Engineer: The target is the anti-sigma F factor antagonist from Eubacteriales, possibly just one domain of it, and the design is an 80-residue minibinder.

Target sequence: MNLEFEYIKEDKLLIVKIIAEIDHHTTEKLRRKIDNEITRYMPRKVIFNFDKVSFMDSAGIGMIIGRYKIIKMLGGELEIKNVSRSIRKVFEMSGITKIIKLEEGEVYA

Starting binder: DEPNREPIALRIVIVDDADELFRALEDAGLELQERFHEFGISMYSATAHFDGLEFVFEVVVNEDTNRAVLFIKIFRELEQ

Co-folded model of the target and the binder:
Amino acid sequence: MNLEFEYIKEDKLLIVKIIAEIDHHTTEKLRRKIDNEITRYMPRKVIFNFDKVSFMDSAGIGMIIGRYKIIKMLGGELEIKNVSRSIRKVFEMSGITKIIKLEEGEVYA
Amino acid sequence: DEPNREPIALRIVIVDDADELFRALEDAGLELQERFHEFGISMYSATAHFDGLEFVFEVVVNEDTNRAVLFIKIFRELEQ
Repeated sequence: MNLEFEYIKEDKLLIVKIIAEIDHHTTEKLRRKIDNEITRYMPRKVIFNFDKVSFMDSAGIGMIIGRYKIIKMLGGELEIKNVSRSIRKVFEMSGITKIIKLEEGEVYA
Repeated sequence: DEPNREPIALRIVIVDDADELFRALEDAGLELQERFHEFGISMYSATAHFDGLEFVFEVVVNEDTNRAVLFIKIFRELEQ
């Protein structure tokens, strides 16, 4: 499973770098691992870094919405960074951008 | 537990009117099942089988704008 995590304690920031396709076969394992890290650190902010994600289906959208719900229930914030043009269009048309901010620019190491 | 199938194609279609999309899919004989509904976003799927292929239709609807994204996934069935 291709995830990388970085927790920056000073900022209570959890960075989740997704390095795999997000589909029905991968989402269950991705969900478990992400939820474990969120529960472990109780971060104030979570950033999903999509710079290595080339495509995604509806299972990926469901995973993101589910994580948004969990993070908001814990009082945190979720942002998504570095989405491709095509994925950005999907997020905009599906309504993801109504609830999750899409950011461009710097990625924390 | 994992489907015995091989992925061969994915098509993403941007749809300006979800009602027209639903009517078209239902007219084609597809039975859409709601999989998720939260935060003004709903998700549906239907599956069809034809000539050794499995077609999975996934629809994500933005309920505030009535726009949708259609994912069409095509798999080759690997049964003997």

What does the site look like?

Analyst: It is mostly helical. The target offers a nonpolar patch made of Ile61, Ile65, Val90, Met93, Ile96 and Ile99, bordered by charged residues such as Asp57, Lys69 and Lys98. The binder covers it with a sheet of strands and their connecting loops. All structures and outcomes here are computed predictions, with no experimental measurement behind them.

Engineer: Each trial is compared with the reference, the best design so far, which for now is the starting binder. What happens with asparagine in place of the binder's Asp1?

Analyst: It ranks about the same. The mutation removes a negative charge at the tip of the chain, where neither side chain keeps a lasting contact with the target. Asp1 stays.

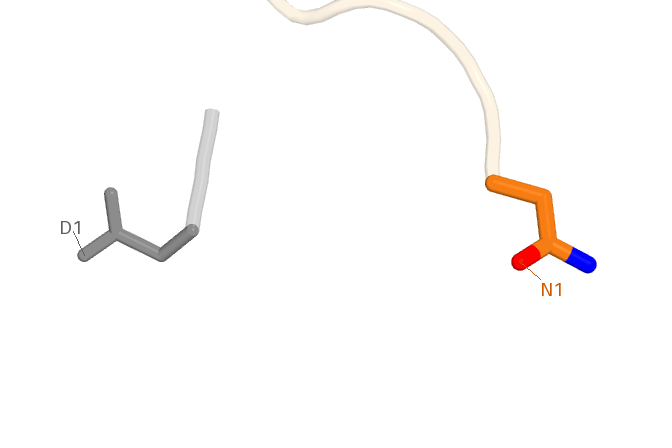
Asparagine in place of Asp1, with the old binder laid onto the new pose; old side chains are gray, new ones orange and target residues blue, though none is near enough to draw here. Throughout, dashed lines are the polar contacts of just the one model drawn; only those that persist from model to model count as bonds in the text.

Engineer: What about serine in place of Glu38, on the binder's second strand?

Analyst: That is predicted to bind worse. Glu38 lies against the target's Lys69 and forms a salt bridge with it, whereas serine only grazes Lys69 and Ile65. A short, neutral side chain probably lacks both the reach and the charge this spot rewards, so glutamate stays.

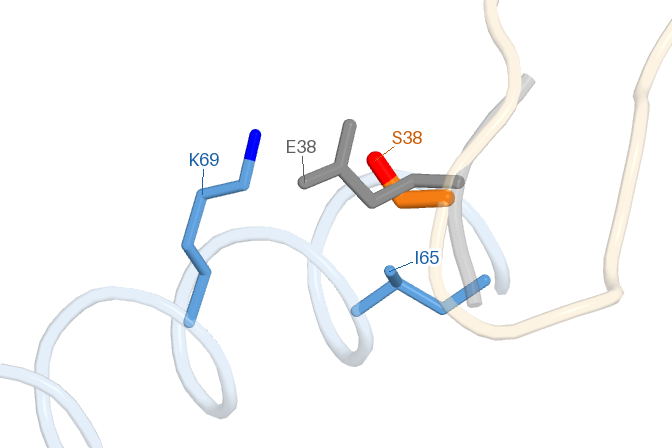
Serine in place of Glu38, with the target's Ile65 and Lys69.

Engineer: And glutamine in place of Arg67, on the fifth strand?

Analyst: The design is more likely to bind, by the model, and becomes the reference. Both side chains rest on the target's Met93. Elsewhere, the binder's Asn62 gains packing against the target's Lys98, while the binder's Met43 loses touch with the target's Gly62. Shedding a positive charge may suit this lysine-rich side of the site, but the contacts do not establish the cause.

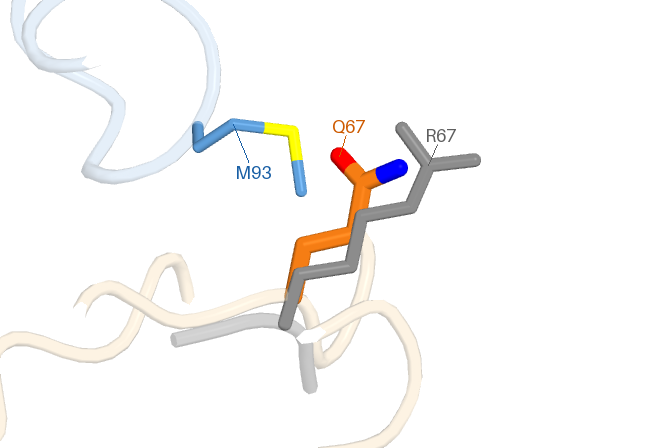
Glutamine in place of Arg67, with the target's Met93.

Engineer: The next trial combines tryptophan in place of Phe36 with asparagine in place of Lys73. How does it fare?

Analyst: It ranks better, and both mutations enter the reference. On the second strand, Phe36 touches the target's Ile65, while the larger tryptophan also covers Ile61 and Gly62. Glycine has no side chain, which may leave room for a broad ring. On the fifth strand, Asn73 gives up the lysine's salt bridge to the target's Asp57 and only brushes that residue and His24.

The binder's Glu38 also gains contact with the target's Ile65, and its Glu58 gains a hydrogen bond to the target's His24. The wider packing is a plausible explanation, but neither mutation is tested alone, so neither can take the credit.

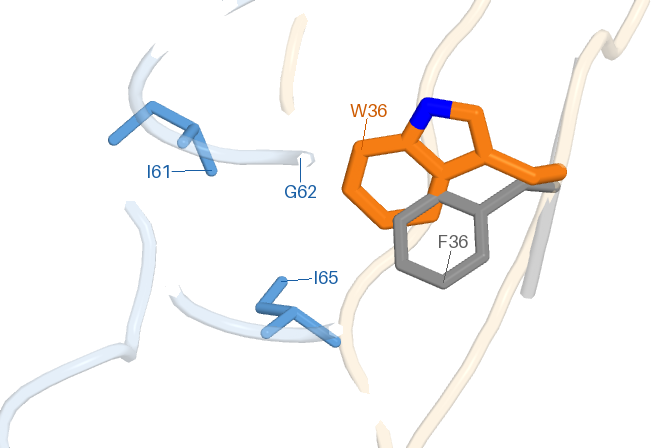
Tryptophan in place of Phe36, with the target's Ile61, Gly62 and Ile65.

Engineer: What does leucine in place of Asn62 do, on the fourth strand?

Analyst: It makes the design far less likely to bind, by the model, and no reliable pose emerges. Asn62 nestles against the target's Ser94, Gly95 and Lys98 and hydrogen bonds to that lysine. Leucine is similar in size, but its side chain cannot hydrogen bond, which suggests this snug spot needs a polar group. Asn62 is kept.

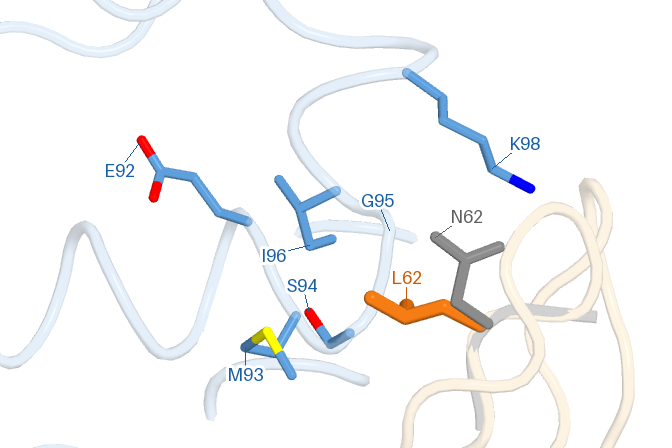
Leucine in place of Asn62, laid onto the earlier design's pose, with the target's Glu92 through Ile96 and Lys98.

Engineer: How about tryptophan in place of Phe39, in the loop after the second strand?

Analyst: The design ranks worse, so Phe39 remains. Either ring sits against the target's Ile65, Tyr68, Lys69 and Ile99, and the contacts alone do not explain the drop. The double ring may fit this space less comfortably than a single one.

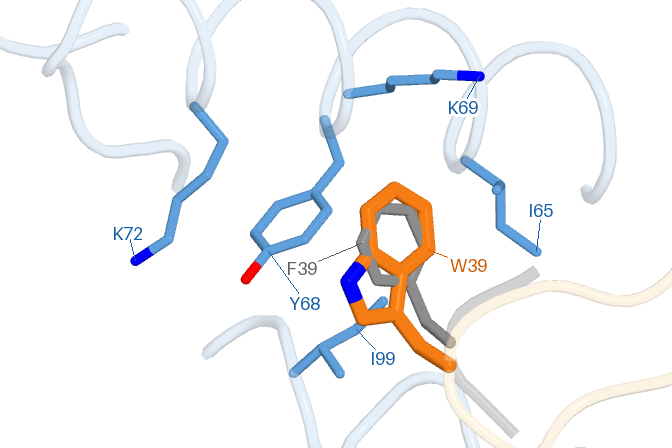
Tryptophan in place of Phe39, with the target's Ile65, Tyr68, Lys69, Lys72 and Ile99.

Engineer: What does asparagine in place of Asp1 do on the current reference?

Analyst: Predicted binding is essentially unchanged. With either residue, the start of the chain has no stable hold on the target, and the mutation is not kept.

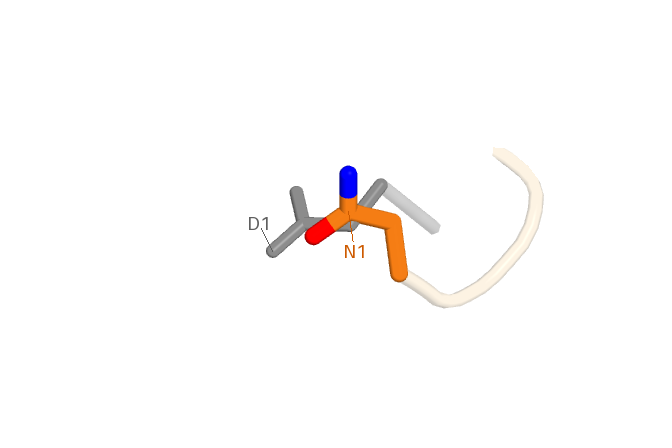
Asparagine in place of Asp1, with the old binder laid onto the new pose and no target residue close enough to draw.

Engineer: And aspartate in place of the binder's Glu58, on the fourth strand?

Analyst: This one is predicted to bind better and becomes the reference. Glutamate hydrogen bonds to the target's His24 and Ser58. Aspartate loses the His24 bond but still lies against Ser58 and hydrogen bonds to it, so added contacts do not explain the gain. The shorter side chain has less freedom to lose on binding, and may hold the serine at a lower cost.

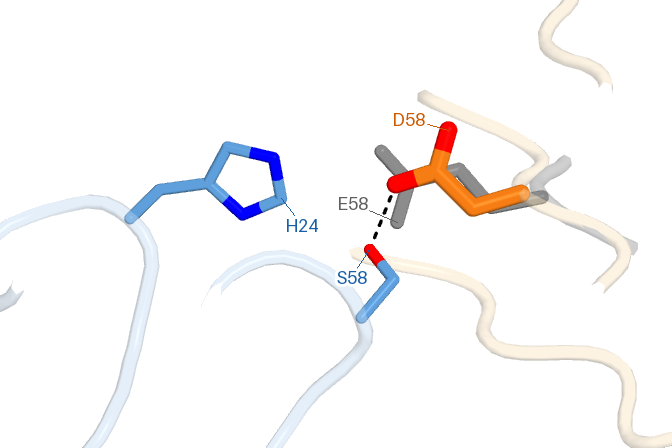
Aspartate in place of Glu58, with the target's His24 and Ser58.

Engineer: What comes of phenylalanine in place of Asn62 together with valine in place of Ala68?

Analyst: The pair ranks far worse, with no trustworthy pose, and is dropped. In the reference, Asn62 hydrogen bonds to the target's Lys98, and Ala68, on the fifth strand, only skims the target's Met93. Like leucine, phenylalanine removes the polar group at position 62, which could be enough to explain the result. The valine's part cannot be separated out.

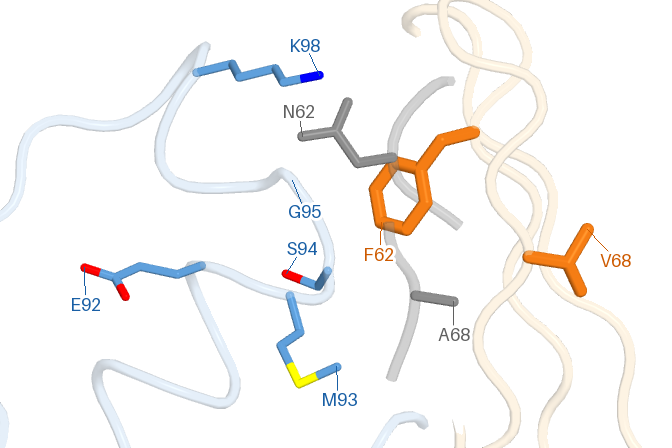
Phenylalanine in place of Asn62 and valine in place of Ala68, with the target's Glu92 through Gly95 and Lys98.

Engineer: Asparagine in place of Asp1 comes up again, now alongside Asp58. What is the result?

Analyst: Once more the ranking holds about level. Neither residue settles against the target, and the reference keeps its aspartate.

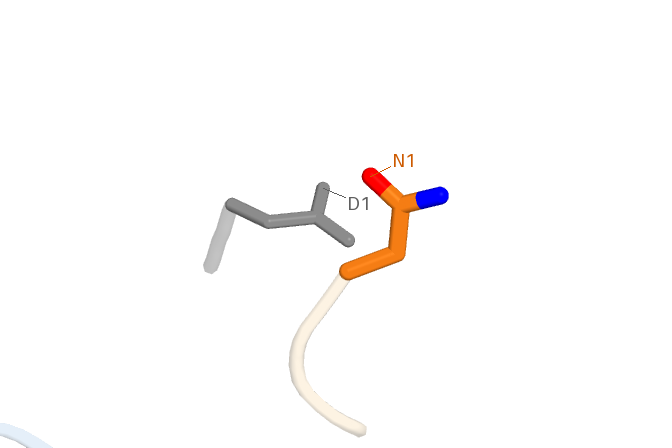
Asparagine in place of Asp1, with no target residue within drawing range.

Engineer: What about leucine in place of Ile14, on the first strand?

Analyst: By the model, it is about as likely to bind. Both isomers lean on the target's Lys89 and Met93, so this position seems to accept a medium nonpolar side chain with either branching pattern. Ile14 stays.

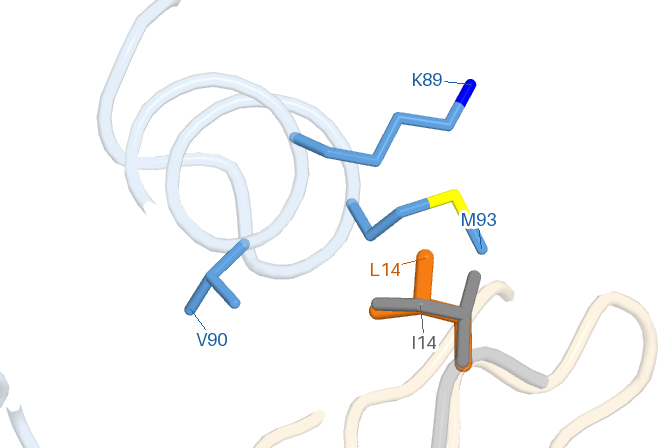
Leucine in place of Ile14, with the target's Lys89, Val90 and Met93.

Engineer: And tyrosine in place of Phe75, on the fifth strand?

Analyst: There is no real change in rank. Phe75 has no consistent contact with the target, and tyrosine, longer by a hydroxyl, just reaches the target's His24. Such a light touch apparently adds little, and the reference stands.

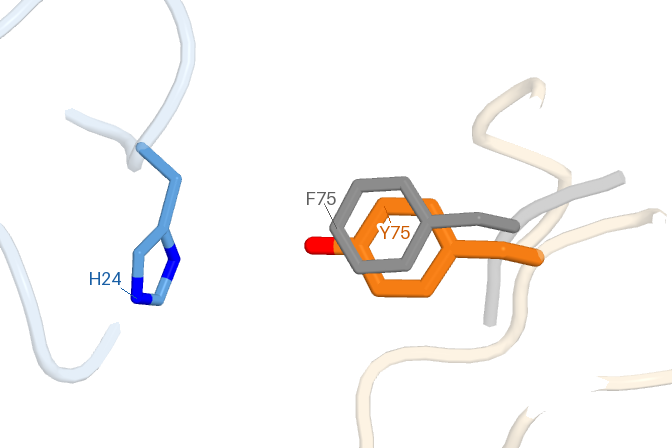
Tyrosine in place of Phe75, with the target's His24.

Engineer: How does the binder do with leucine in place of Trp36 and lysine in place of Val69?

Analyst: It is predicted to bind far worse and cannot be placed on the target with confidence. In the reference, Trp36 spans the target's Ile61, Gly62 and Ile65, while Val69, on the fifth strand, sits against Val90, Met93 and Ser94. Leucine offers less surface, and lysine brings a long, charged side chain to a largely nonpolar patch. Either or both could be responsible, and neither is kept.

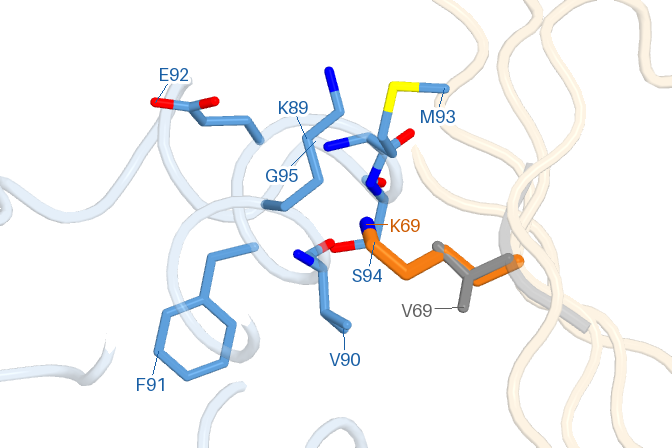
Lysine in place of Val69, laid onto the earlier design's pose, with the target's Lys89 through Gly95.

Engineer: What happens with tyrosine in place of Phe39?

Analyst: It ranks about level with the reference, which keeps Phe39. Tyrosine preserves the contacts with the target's Ile65, Tyr68, Lys69 and Ile99. Taken with the tryptophan trial, this suggests that the space suits a single ring, with or without a hydroxyl.

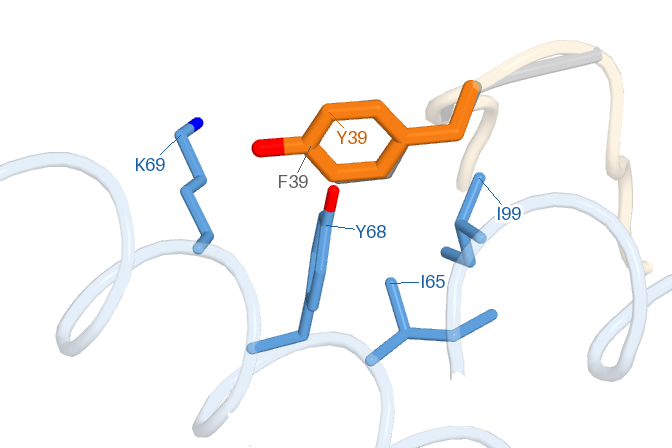
Tyrosine in place of Phe39, with the target's Ile65, Tyr68, Lys69 and Ile99.

Engineer: And alanine in place of Asp27, in the binder's helix?

Analyst: Predicted binding hardly moves. Neither residue makes a sustained contact with the target, so the lost charge seems to matter little to the interface. Asp27 remains.

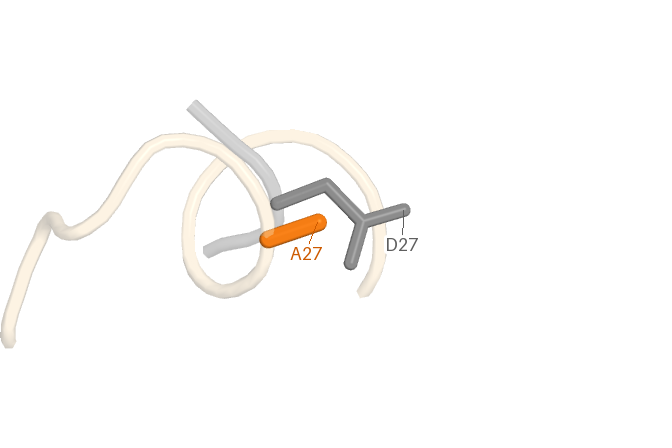
Alanine in place of Asp27, with no target residue near enough to show.

Engineer: What about leucine in place of Met43, on the third strand?

Analyst: The design is no more or less likely to bind, by the model. Met43 has no regular contact in the reference, and leucine only grazes the target's Ser58. The binder's Asn62 also loses its packing against the target's Lys98, at no evident cost. The mutation is not carried forward.

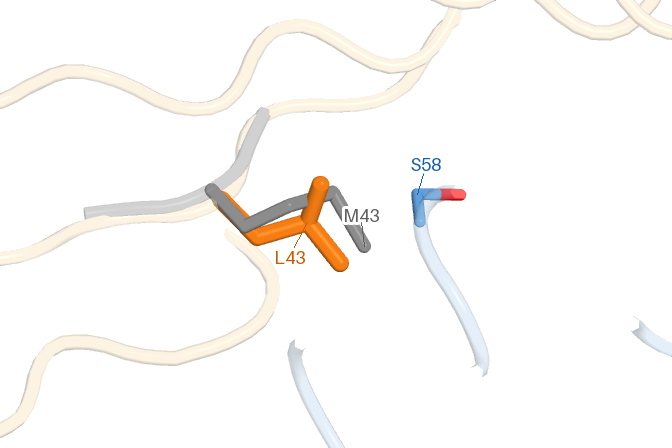
Leucine in place of Met43, with the target's Ser58.

Engineer: What is the effect of tryptophan in place of Phe39 plus leucine in place of Ile41?

Analyst: Together they rank far worse and yield no dependable pose, so both are discarded. In the reference, Phe39 and the third strand's Ile41 both touch the target's Ile65, and Ile41 also meets Gly95 and Ile96. Tryptophan alone ranks worse in its earlier trial, but less severely. That hints that leucine's different shape adds to the damage, perhaps only beside the larger ring.

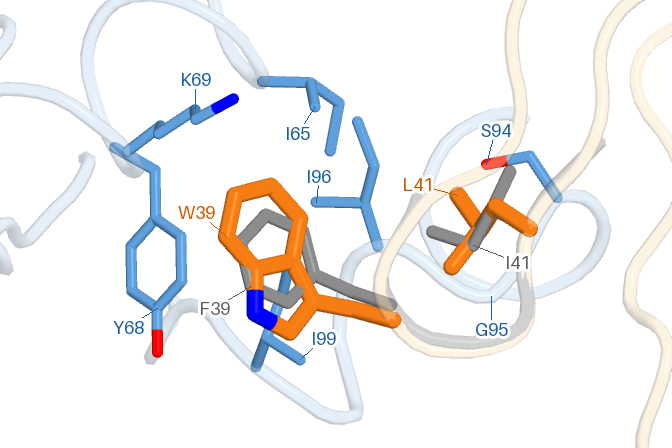
Tryptophan in place of Phe39 and leucine in place of Ile41, with the target's Ile65, Tyr68, Lys69, Ser94 through Ile96 and Ile99.

Engineer: And phenylalanine in place of Ile41 with threonine in place of Val60?

Analyst: That design is far less likely to bind, by the model, and its pose is uncertain. Phenylalanine may crowd the space Ile41 fills by the target's Ile65, Gly95 and Ile96. On the fourth strand, Val60 rests on the target's Ser94, and threonine trades a methyl for a hydroxyl that may be costly to bury. Their effects cannot be told apart, and the reference is unchanged.

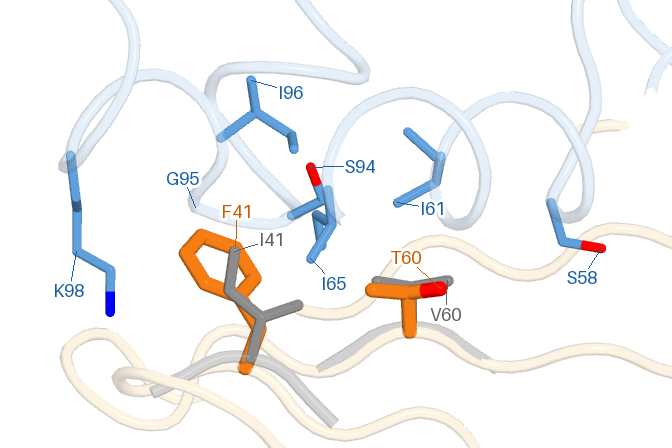
Phenylalanine in place of Ile41 and threonine in place of Val60, laid onto the earlier design's pose, with the target's Ser58, Ile61, Ile65, Ser94 through Ile96 and Lys98.

Engineer: Which design comes out best overall?

Analyst: The one with tryptophan in place of Phe36, aspartate in place of Glu58, glutamine in place of Arg67 and asparagine in place of Lys73. It ranks far better than the start, and its interface is predicted with confidence. In this structure, Asn73 hydrogen bonds to the target's Asp57.

Final binder: DEPNREPIALRIVIVDDADELFRALEDAGLELQERWHEFGISMYSATAHFDGLEFVFDVVVNEDTNQAVLFINIFRELEQ

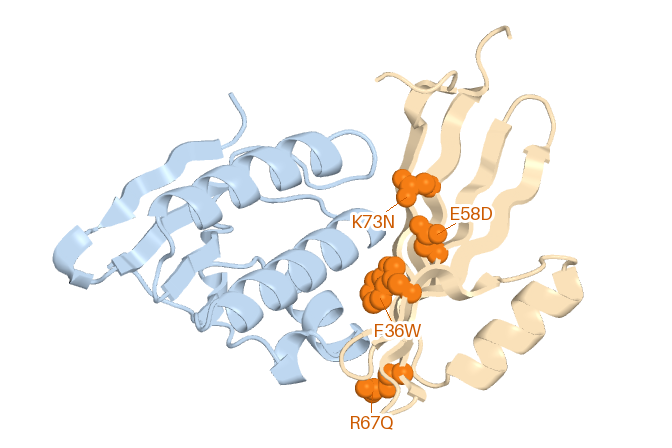
The whole final complex, with the target pale blue, the binder pale orange and the side chains that differ from the start as orange spheres.

Engineer: So what does this target want from a binder?

Analyst: The predictions favor a closely fitted nonpolar center. Around the target's Ile65, that means the binder's Trp36, a single aromatic ring at 39, and Ile41. Along the target's Met93 and Ser94, it means compact side chains such as Val60 and Val69, with isoleucine or leucine at 14. The support for positions 36, 41, 60 and 69 is less direct, since they change only in paired trials.

Around that center, the predictions favor well-placed polar groups: the binder's Glu38 for the target's Lys69, a short Asp58 for Ser58, and above all Asn62 for Lys98, which also forms a salt bridge with the binder's Asp64. At 67, beside the target's Met93, they prefer glutamine to arginine.

They argue against a nonpolar residue at 62, serine at 38 and tryptophan at 39 and, more tentatively, against adding charge, polarity or bulk at the tightly fitted isoleucine and valines. The mutations tried at binder positions 1, 27, 43 and 75, which make little or no contact, leave predicted binding about where it is.